The target is restriction endonuclease subunit S from Lentibacillus, possibly just one domain of it: MLVAALFAYHNGTLLQRLTESEHGLPSMVYDRQMLDKDAGEYIRHSESPKMVMLDEASDAKRIYEGDIVMQLMTEKCAIVSPEHAGAILPYNFMHIEVDTDRINPFYFVYWWDWSPEALAQRHQMKQGSSSVQKITARQLQDLHITLPPLDKQQRMGKVNQNRKRIQYLRQKREALMDQYLAQQFFRRNMYDDNRKTTPATG

The starting binder is an antibody Fv: VH: QVQLKESGPGLVAPSQSLSITCTVSGFSLTSYGVNWIRQPPGKGLEWLGMIYSGGDTDYNSALKSRLSITKDNSKSQVFLKMNSLQTDDTARYYCARDAGTDDTAWFFDYWGQGTLVTVSA VL: DIQMTQTTSSLSASLGDRVTISCRASHDVFKNLNWYQQKPDGTLKLLIYYTDELDSGVPSRFSGSGSGTDYSLTISNLEQEDVATYFCQQDDDLPLTFGGGTKLEIK

The predicted pose of the binder on its target:
């Protein structure tokens, strides 16, 4: 059983400490909606990401494609997509760096979300006096994981990637179908309600 | 400009209840949590509890049975109530903003000036 | 509960000196360690968060370091305005706890 000493944990940037530059380059600020999208959710009423203008000298924490990120207050974990590469990571998110010679990142997220081993540990983390449970650095450092061989991890990681892609497509199809049906229903209902004495106008 | 200001009774008799109001400006209570910390004369700082931006609370377990923290977002006010006061509850009481936006960081980037509460017969 | 200890309760130094204030946690706090300055009038200010990150507007002569259970605050080139009491605080677990404070005076 491996100890979480193979993980490196990197805090995000405290956003109110950022110094913006009028002549800087725009950078996205990572948020819950971007995390949800990276976790495979389709967002029906997507908002544009918050942007900050930073010069090249800024030391703000950035995340890139393939990085594991976790929102500490919700325990939600995802792999950063190419769409969100270069985003600024807020302080209450954690970038989890794994030793890729030992741990496949997509396997880690699958293990975190679904494995009995991870779920039991997450349940224990919720015990205590707090009504709102933030995952602490101690809790992250105390994690233990049983690792299958890397080739098996890679296969399981690909299965989870495919499962999340299917989830996204199902949710998107459902949203488009709802829009189509609503459009057809209200267009027809408006005409049907007015049809008795009103000439057809097209 | 972020500001917090405590307003309390000054002098309270033993066994009575303490009520302190923290009035904030320059930020929204729907975006930031607020903490309460006290300092007995000549002593260190003790965290009492907090109210999160969403309205949930956490309390120092040693004091939890006597504490209640509430807020009114529209008035920009946070309220501390402490029951069954004793003389060792004499302290300067501070409110402080949690540094985390929409979440919590559990450290305090802006502090009020504090208000002295003396518990004496 | 995580107990925070500042073994030096009072410290005296000369203008221009380099001063180090120590803070020890009873358990590893994983760099979740912050520093506050309390002026003689009781006013409190955040100096450093997450071991070594300076808050906005804090002079660069302040720095933090440490890991595990052992942390320190360093003030280089000591100035008169640095007369204060310095508190460490852990944010790894509830309840949030402070060190006992180190009072700094200039002689």
């Amino acid at each position: 059983m491996l100890v979480a000493a193979l993980f490196a944990y990197h805090n995000g940037t405290l956003l109110q400490r950022l110094t913006e530059s009028e002549h800087g380059l725009p950078s996205m600020v990572y948020d819950r909606q971007m995390l949800d999208k990276d976790a495979g959710e389709y967002i029906r009423h997507s908002e544009s990401p918050k942007m900050v203008m930073l010069d090249e000298a800024s030391d703000a924490k950035r995340i890139y494609e393939g990085d594991i990120v976790m929102q500490l207050m919700t325990e939600k974990c995802a792999i950063v997509s190419p769409e969100h590469a270069g985003a600024i990571l807020p302080y209450n998110f954690m970038h989890i760096e794994v030793d890729t010679d030992r741990i496949n990142p997509f396997y880690f997220v699958y293990w975190w979300d679904w494995s009995p081993e991870a779920l039991a540990q997450r349940h224990q983390m919720k015990q205590g006096s707090s009504s709102v449970q933030k995952i602490t650095a101690r809790q992250l450092q105390d994690l233990h994981i049983t690792l299958p061989p890397l080739d098996k991890q890679q296969r399981m990681g690909k299965v989870n990637q495919n499962r999340k892609r299917i989830q996204y497509l199902r949710q998107k199809r459902e949203a488009l179908m709802d829009q189509y049906l609503a459009q057809q229903f209200f267009r027809r209902n408006m005409y049907d309600d007015n049809r008795k004495t009103t000439p057809a106008t097209g | 400009q972020v500001q917090l200001k405590e307003s309390g009774p000054g002098l309270v008799a033993p066994s009575q209840s303490l009520s302190i109001t923290c009035t904030v400006s320059g930020f929204s209570l729907t975006s930031y949590g607020v903490n309460w910390i006290r300092q007995p004369p000549g002593k260190g700082l003790e965290w009492l509890g907090m109210i999160y931006s969403g309205g949930d609370t956490d309390y120092n377990s040693a004091l939890k049975s006597r504490l209640s923290i509430t807020k009114d977002n529209s008035k920009s006010q946070v309220f501390l109530k402490m029951n069954s006061l004793q003389t060792d509850d004499t302290a300067r009481y501070y409110c402080a903003r949690d540094a985390g936006t929409d979440d919590t960081a559990w450290f305090f980037d802006y502090w009020g000036q504090g208000t002295l509460v003396t518990v004496s017969a | 509960d995580i107990q925070m200890t500042q073994t030096t309760s009072s410290l005296s130094a000369s203008l221009g000196d380099r001063v180090t204030i120590s803070c020890r946690a009873s358990h590893d706090v994983f760099k979740n360690l912050n520093w506050y300055q309390q002026k003689p009038d009781g006013t409190l200010k955040l100096l450093i968060y997450y071991t070594d990150e300076l808050d906005s507007g804090v002079p660069s002569r302040f720095s933090g370091s440490g890991s595990g259970t052992d942390y320190s605050l360093t003030i280089s080139n000591l100035e008169q305005e640095d007369v204060a009491t310095y508190f460490c605080q852990q944010d790894d677990d509830l309840p949030l706890t402070f060190g006992g404070g180190t009072k700094l005076e200039i002689k």

Heavy and light chain residues carry the prefixes H: and L:, and target residues have none. Numbering runs sequentially along each chain, not by an antibody convention. Every structure and every effect on binding described here is a computational prediction, not an experimental measurement.

At the start, the heavy chain's second binding loop meets the target loop at Ser130, Ser131 and Val132. Its third loop lies across Leu14, Gln16, Met73, Tyr91, Asn92 and Lys134. The light chain reaches Asn11 on a strand and the helical residues Arg17, Ala137, Arg138 and Gln141. Each trial mutates the parent sequence, meaning the best design so far.

## Trial 1: H:100 and L:50

Alanine in place of H:Gly100, with serine in place of L:Tyr50, is strongly disfavored by the calculation. The glycine only grazes Asn92, while the tyrosine rests against Asn11. Serine offers much less packing surface, but the mutant has no reliable pose in which to examine this.

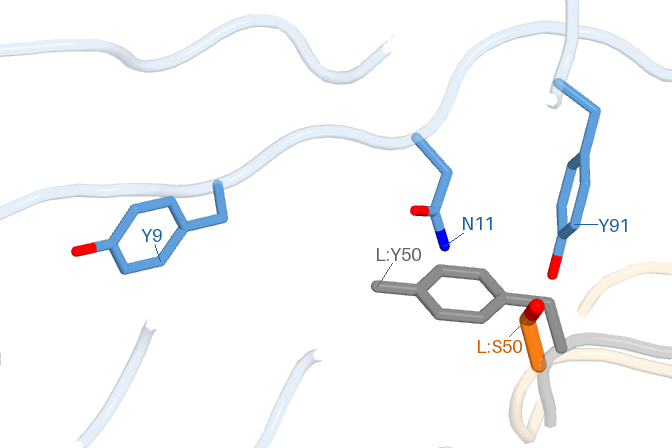
Serine in place of L:Tyr50 beside Tyr9, Asn11 and Tyr91, with the old side chain gray, the new orange and the target blue. The close-ups each come from a single predicted structure, whose polar contacts are dashed; the description keeps to bonds found in a majority of the models.

## Trial 2: H:107 and L:50

Leucine in place of H:Phe107, again with serine in place of L:Tyr50, is disfavored. The phenylalanine lies against Leu14 and Tyr91, whereas leucine only brushes Leu14. Serine makes just glancing contact with Asn11 and Tyr91. Both smaller side chains cover less of the target, a likely cause.

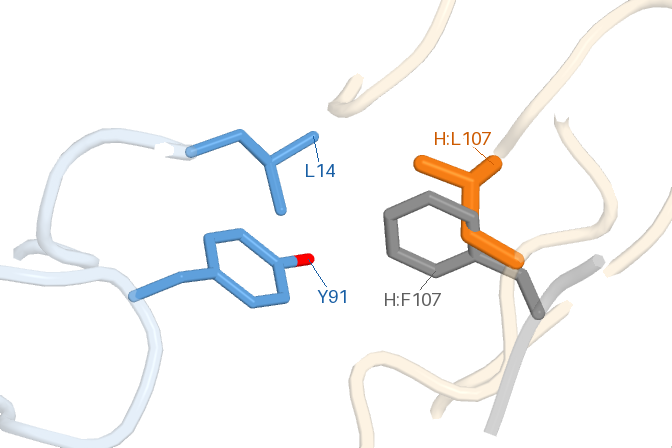
Leucine in place of H:Phe107, with Leu14 and Tyr91.

## Trial 3: H:103 and L:92

The calculation heavily disfavors tyrosine in place of both H:Asp103 and L:Asp92. In the parent, the first sits against Met73 and Asn92, and the second forms a salt bridge with Arg138. Neutral tyrosine cannot reproduce that charge pair, though no trustworthy pose emerges to show what happens instead.

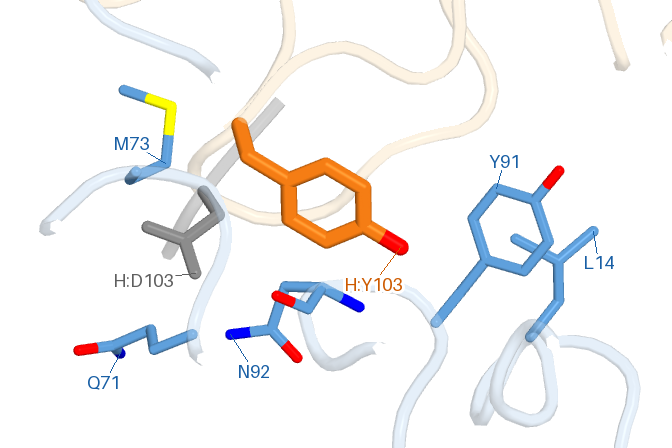
Tyrosine in place of H:Asp103, near Met73, Tyr91 and Asn92.

## Trial 4: H:56 and H:107

Valine in place of H:Asp56, with leucine in place of H:Phe107, is disfavored. Valine keeps the aspartate's contact with Val132 and adds Ser131. Leucine holds Leu14 but gives up Tyr91. Both trials with this leucine lose that ring contact and fare worse, suggesting that an aromatic suits the spot.

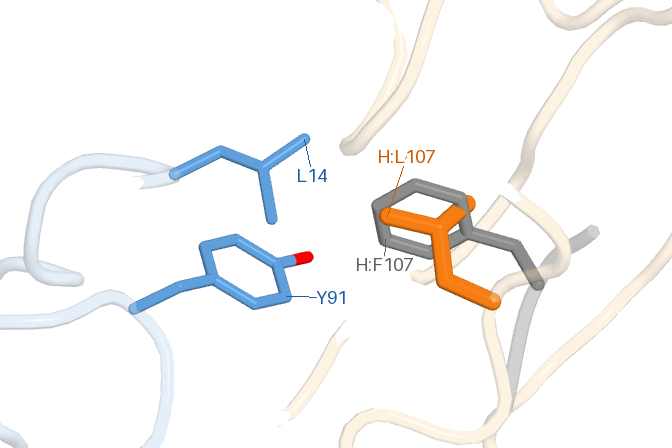
Leucine in place of H:Phe107, shown against Leu14 and Tyr91.

## Trial 5: H:97 and L:50

Threonine in place of H:Arg97 and tryptophan in place of L:Tyr50 are together strongly disfavored. The arginine hardly reaches Gln16, and the tyrosine packs against Asn11. Tryptophan preserves aromatic character, but the complex is too uncertain to tell whether its larger ring fits.

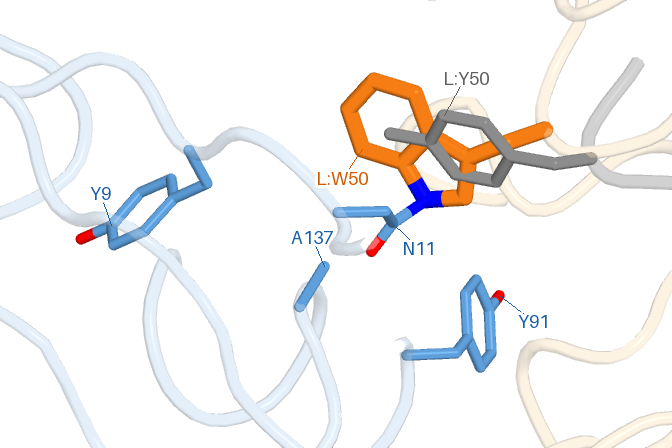
Tryptophan in place of L:Tyr50, near Asn11, Tyr91 and Ala137.

## Trial 6: H:56 and L:54

With histidine in place of H:Asp56 and proline in place of L:Leu54, the design is sharply disfavored. The aspartate touches Val132, and the leucine's backbone hydrogen-bonds to Arg17. Proline restricts the backbone and could disturb that bond, although no dependable pose confirms it.

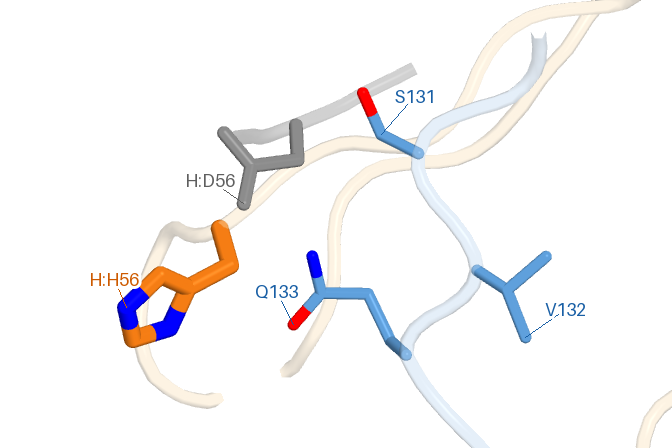
Histidine in place of H:Asp56, beside Ser131, Val132 and Gln133.

## Trial 7: H:97 and L:28

Threonine in place of H:Arg97, now with asparagine in place of L:Asp28, is strongly disfavored. L:Asp28 bonds to Arg138 through its backbone, which asparagine could also do, albeit without the negative charge. The pose is unresolved, as in trial 5, so the shared loss of H:Arg97 is suspect despite its marginal contact with Gln16.

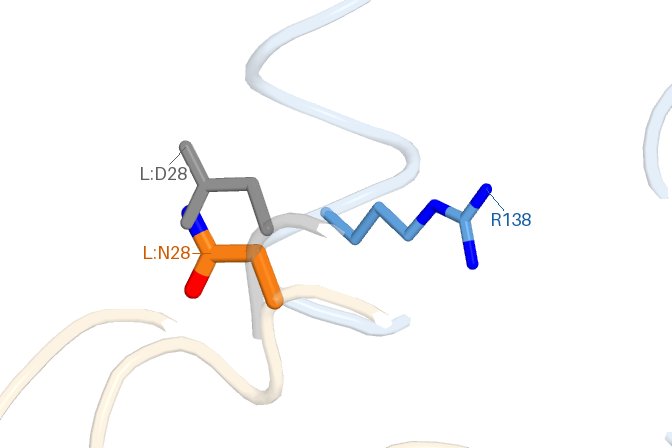
Asparagine in place of L:Asp28, with Arg138.

## Trial 8: H:57 and H:99

The calculation strongly disfavors aspartate in place of H:Thr57 combined with leucine in place of H:Ala99. The parent residues make backbone hydrogen bonds to Ser131 and Gln16, respectively. Such bonds require close approach, which added charge or bulk might hinder, but the mutant cannot be placed with confidence.

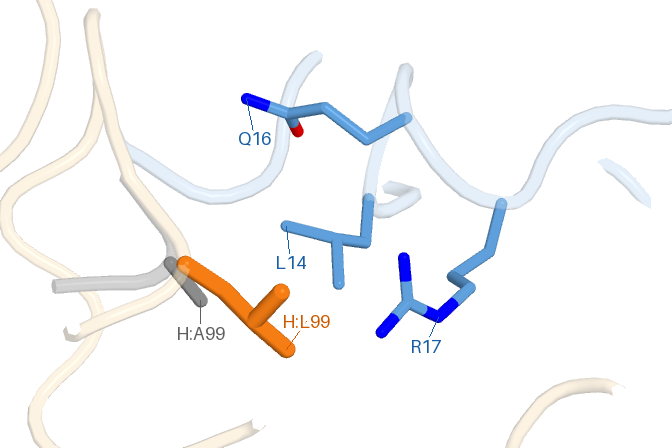
Leucine in place of H:Ala99, near Leu14, Gln16 and Arg17.

## Trial 9: L:30 and L:92

Tryptophan in place of L:Phe30, with tyrosine in place of L:Asp92, is heavily disfavored. Phenylalanine spans Ala137, Arg138 and Gln141, while tryptophan retains only Gln141. The tyrosine now covers all three, but the salt bridge to Arg138 is gone, and L:Glu53 sits near the like-charged Asp59. Packing apparently does not make up for poorer charge matching.

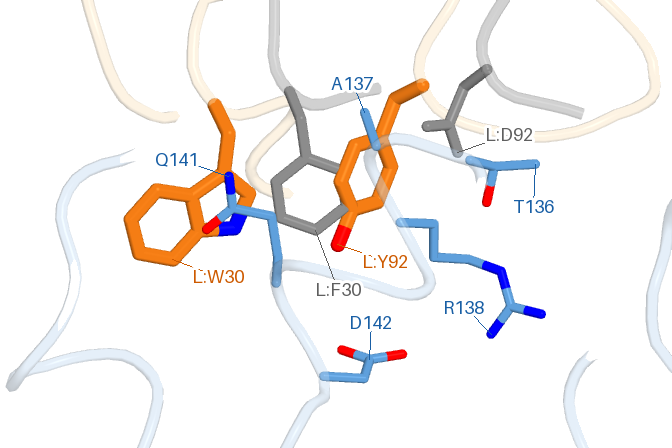
Tryptophan in place of L:Phe30 and tyrosine in place of L:Asp92, around Ala137, Arg138 and Gln141.

## Trial 10: H:100 and L:32

Aspartate in place of H:Gly100, with tyrosine in place of L:Asn32, is favored by the calculation. Where glycine skimmed Asn92, aspartate hydrogen-bonds to its backbone and leans on Leu14. Where asparagine scarcely met Ala137, tyrosine packs against it and Asn11, also hydrogen-bonding to the latter. H:Asp103 loses its packing, but filling two underused positions seems to outweigh that. Both mutations enter the parent sequence.

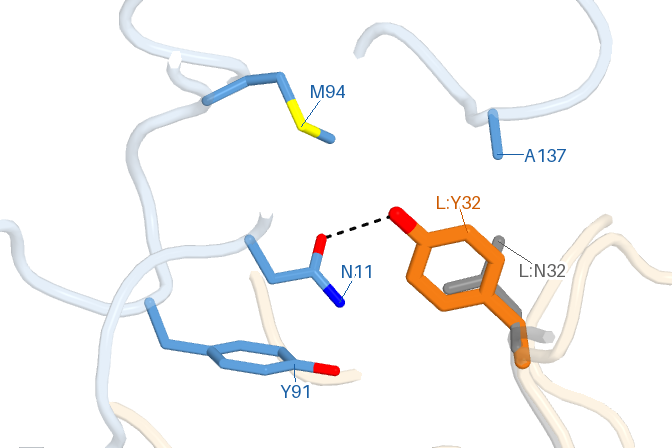
Tyrosine in place of L:Asn32, among Asn11, Tyr91, Met94 and Ala137.

## Trial 11: H:100 and H:105

Valine in place of both H:Asp100 and H:Ala105 is strongly disfavored, leaving no credible pose. Valine's side chain cannot make the aspartate's hydrogen bond to Asn92, and its branch may crowd Tyr91, where the alanine fits. Either could be responsible.

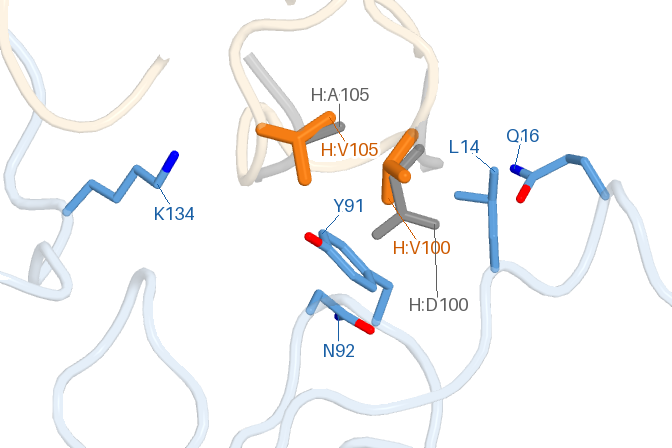
Valine in place of H:Asp100 and H:Ala105, near Leu14, Tyr91 and Asn92.

## Trial 12: H:52 and H:104

The calculation favors threonine in place of H:Tyr52 together with alanine in place of H:Thr104. Threonine keeps the contact with Val132, which H:Met50 and H:Asp58 now share, although H:Asp58 lets go of Ser131. Alanine drops Met73 but retains packing on Asn92 and a backbone hydrogen bond to Lys134, while H:Asp102 settles against Asn92. Smaller side chains may let their neighbors close in. Both mutations join the parent sequence.

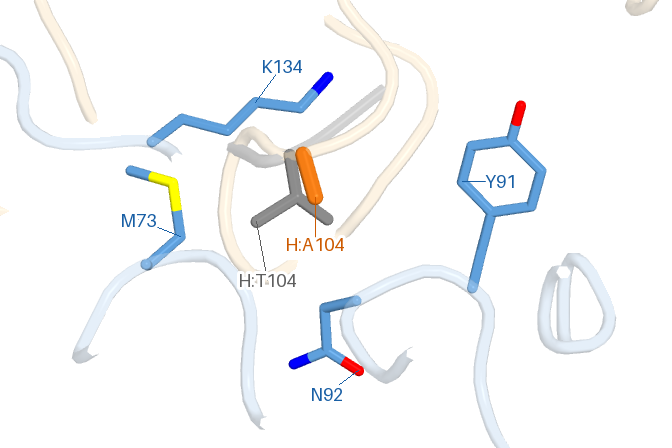
Alanine in place of H:Thr104, with Met73, Tyr91, Asn92 and Lys134.

## Trial 13: H:32 and H:102

Glutamine in place of H:Tyr32, with proline in place of H:Asp102, is disfavored. The tyrosine's faint contact with Gln16 disappears. Proline gives up the aspartate's hydrogen bond and most of its packing at Asn92. H:Asp100 and H:Thr101 form new bonds to Asn92, apparently without compensating.

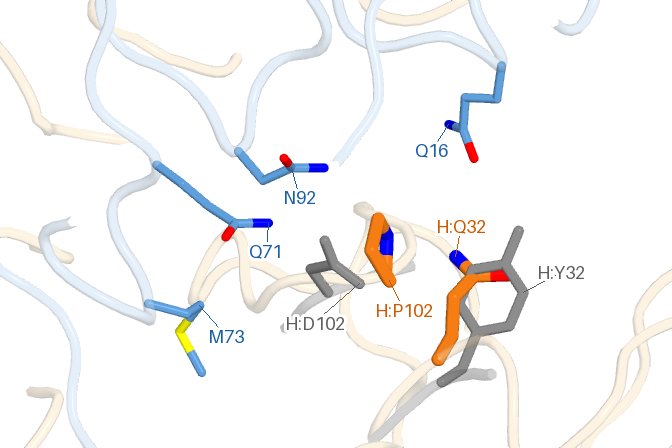
Proline in place of H:Asp102 and glutamine in place of H:Tyr32, with Gln16, Met73 and Asn92.

## Trial 14: H:109 and L:32

The calculation disfavors tyrosine in place of H:Asp109 paired with valine in place of L:Tyr32. The parent's salt bridge from H:Asp109 to Arg17 gives way to a light touch on Gln16. Valine meets Tyr91 instead of Asn11 and Ala137, and has no hydroxyl to bond with. The binder shifts, plausibly because two polar anchors are lost.

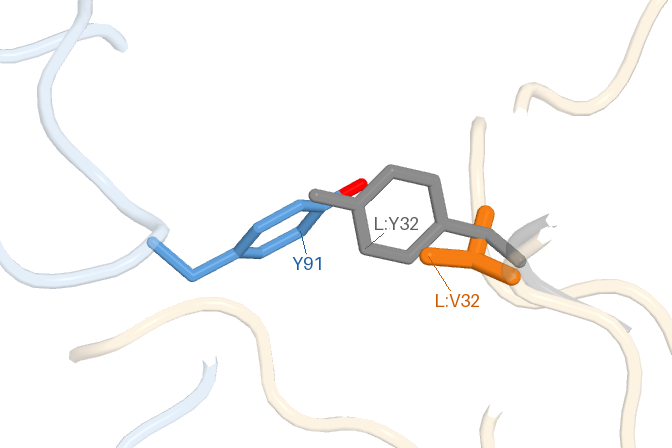
Valine in place of L:Tyr32 near Tyr91, with the old binder laid onto the new pose.

## Trial 15: H:32 and H:103

Histidine in place of H:Tyr32 and methionine in place of H:Asp103 are jointly disfavored. Both original residues make little contact, whereas histidine packs against Gln16 and methionine against Met73 and Asn92. H:Asp58 loses its packing on Ser130, but the contacts do not clearly explain the decline.

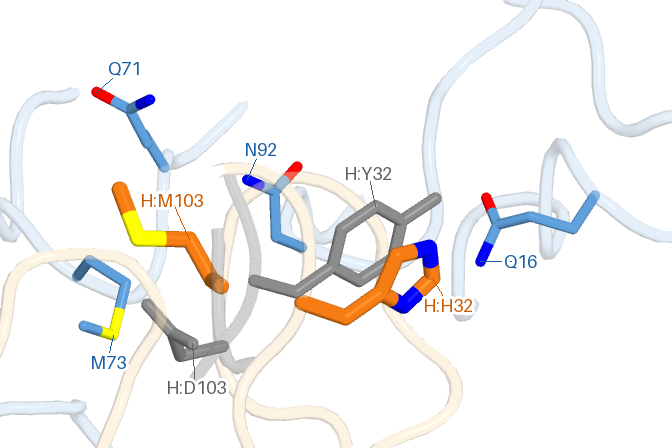
Methionine in place of H:Asp103 and histidine in place of H:Tyr32, with Gln16, Met73 and Asn92.

## Trial 16: H:56 and L:30

Glycine in place of H:Asp56, with tyrosine in place of L:Phe30, is neither favored nor disfavored. Glycine loosens the contact with Ser131, and tyrosine keeps Gln141 but not Ala137 or Arg138. New packing of L:Asp92 on Arg138 and H:Tyr32 on Gln16 may offset these losses. The parent sequence stays.

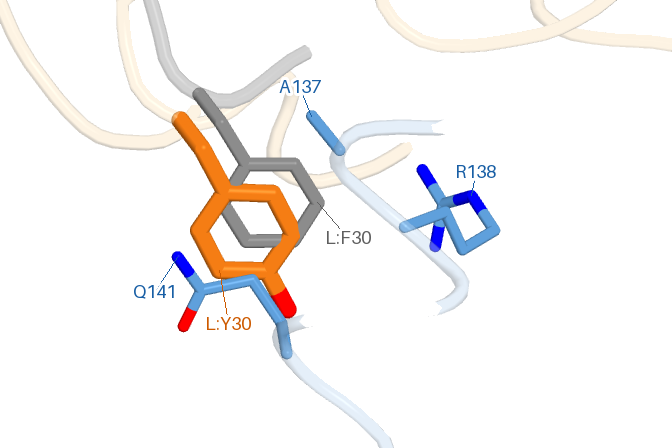
Tyrosine in place of L:Phe30, beside Ala137, Arg138 and Gln141.

## Trial 17: H:32 and H:52

Phenylalanine in place of H:Tyr32 and glutamine in place of H:Thr52 leave the calculation essentially indifferent. Either ring only grazes Gln16, and glutamine rests on Val132 as threonine does. Neither mutation is kept.

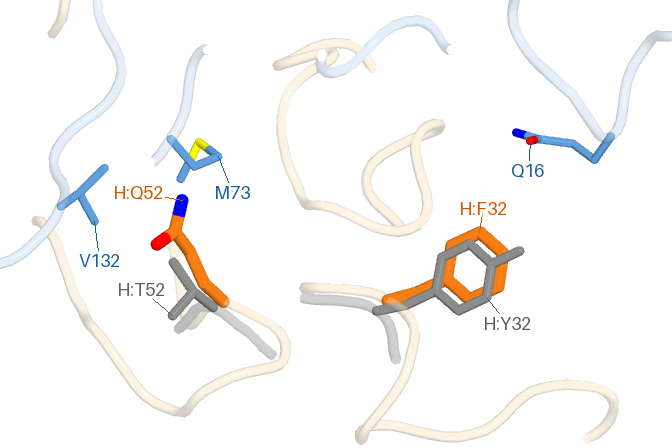
Glutamine in place of H:Thr52 and phenylalanine in place of H:Tyr32, with Gln16, Met73 and Val132.

## The resulting design

The best design comes from trial 12 and carries H:Thr52, H:Asp100, H:Ala104 and L:Tyr32. The calculation strongly favors it over the start and models its interface with confidence.

Its sequence is: VH: QVQLKESGPGLVAPSQSLSITCTVSGFSLTSYGVNWIRQPPGKGLEWLGMITSGGDTDYNSALKSRLSITKDNSKSQVFLKMNSLQTDDTARYYCARDADTDDAAWFFDYWGQGTLVTVSA VL: DIQMTQTTSSLSASLGDRVTISCRASHDVFKYLNWYQQKPDGTLKLLIYYTDELDSGVPSRFSGSGSGTDYSLTISNLEQEDVATYFCQQDDDLPLTFGGGTKLEIK

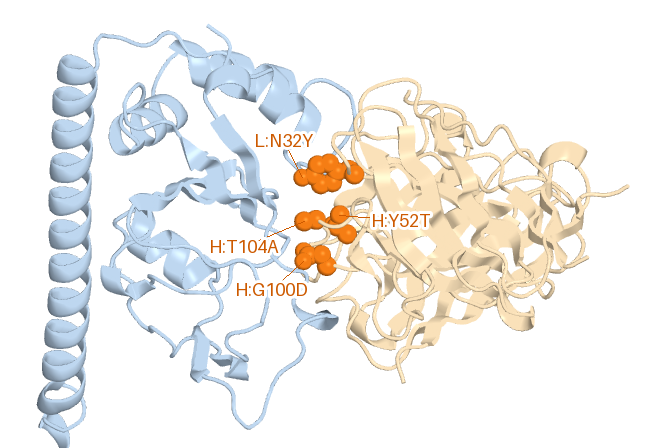
The final complex, with the target pale blue, the binder pale orange and the side chains that differ from the start as orange spheres.

## What this target wants

Because mutations came in pairs, preferences at single positions remain inferences. The predictions favor acidic partners for the target's arginines: L:Asp92 for Arg138, and H:Asp109, joined by L:Asp55, for Arg17. They favor rings at H:107 against Leu14 and Tyr91, and at L:30 along the Ala137 to Gln141 helix. Tyrosines at L:32 and L:50 suit Asn11, with L:Tyr32 adding a hydrogen bond.

Near Asn92, the favored arrangement has aspartates at H:100 and H:102 and a small residue at H:104, with alanines retained at H:99 and H:105. At Val132, threonine or glutamine appears adequate at H:52.

The predictions argue against trading salt bridges for aromatic bulk, shrinking the rings at H:107, L:32 or L:50, putting tryptophan at L:30 or L:50, replacing H:Arg97 with threonine, or putting proline at H:102 or L:54. Extra contacts alone do not ensure better predicted binding.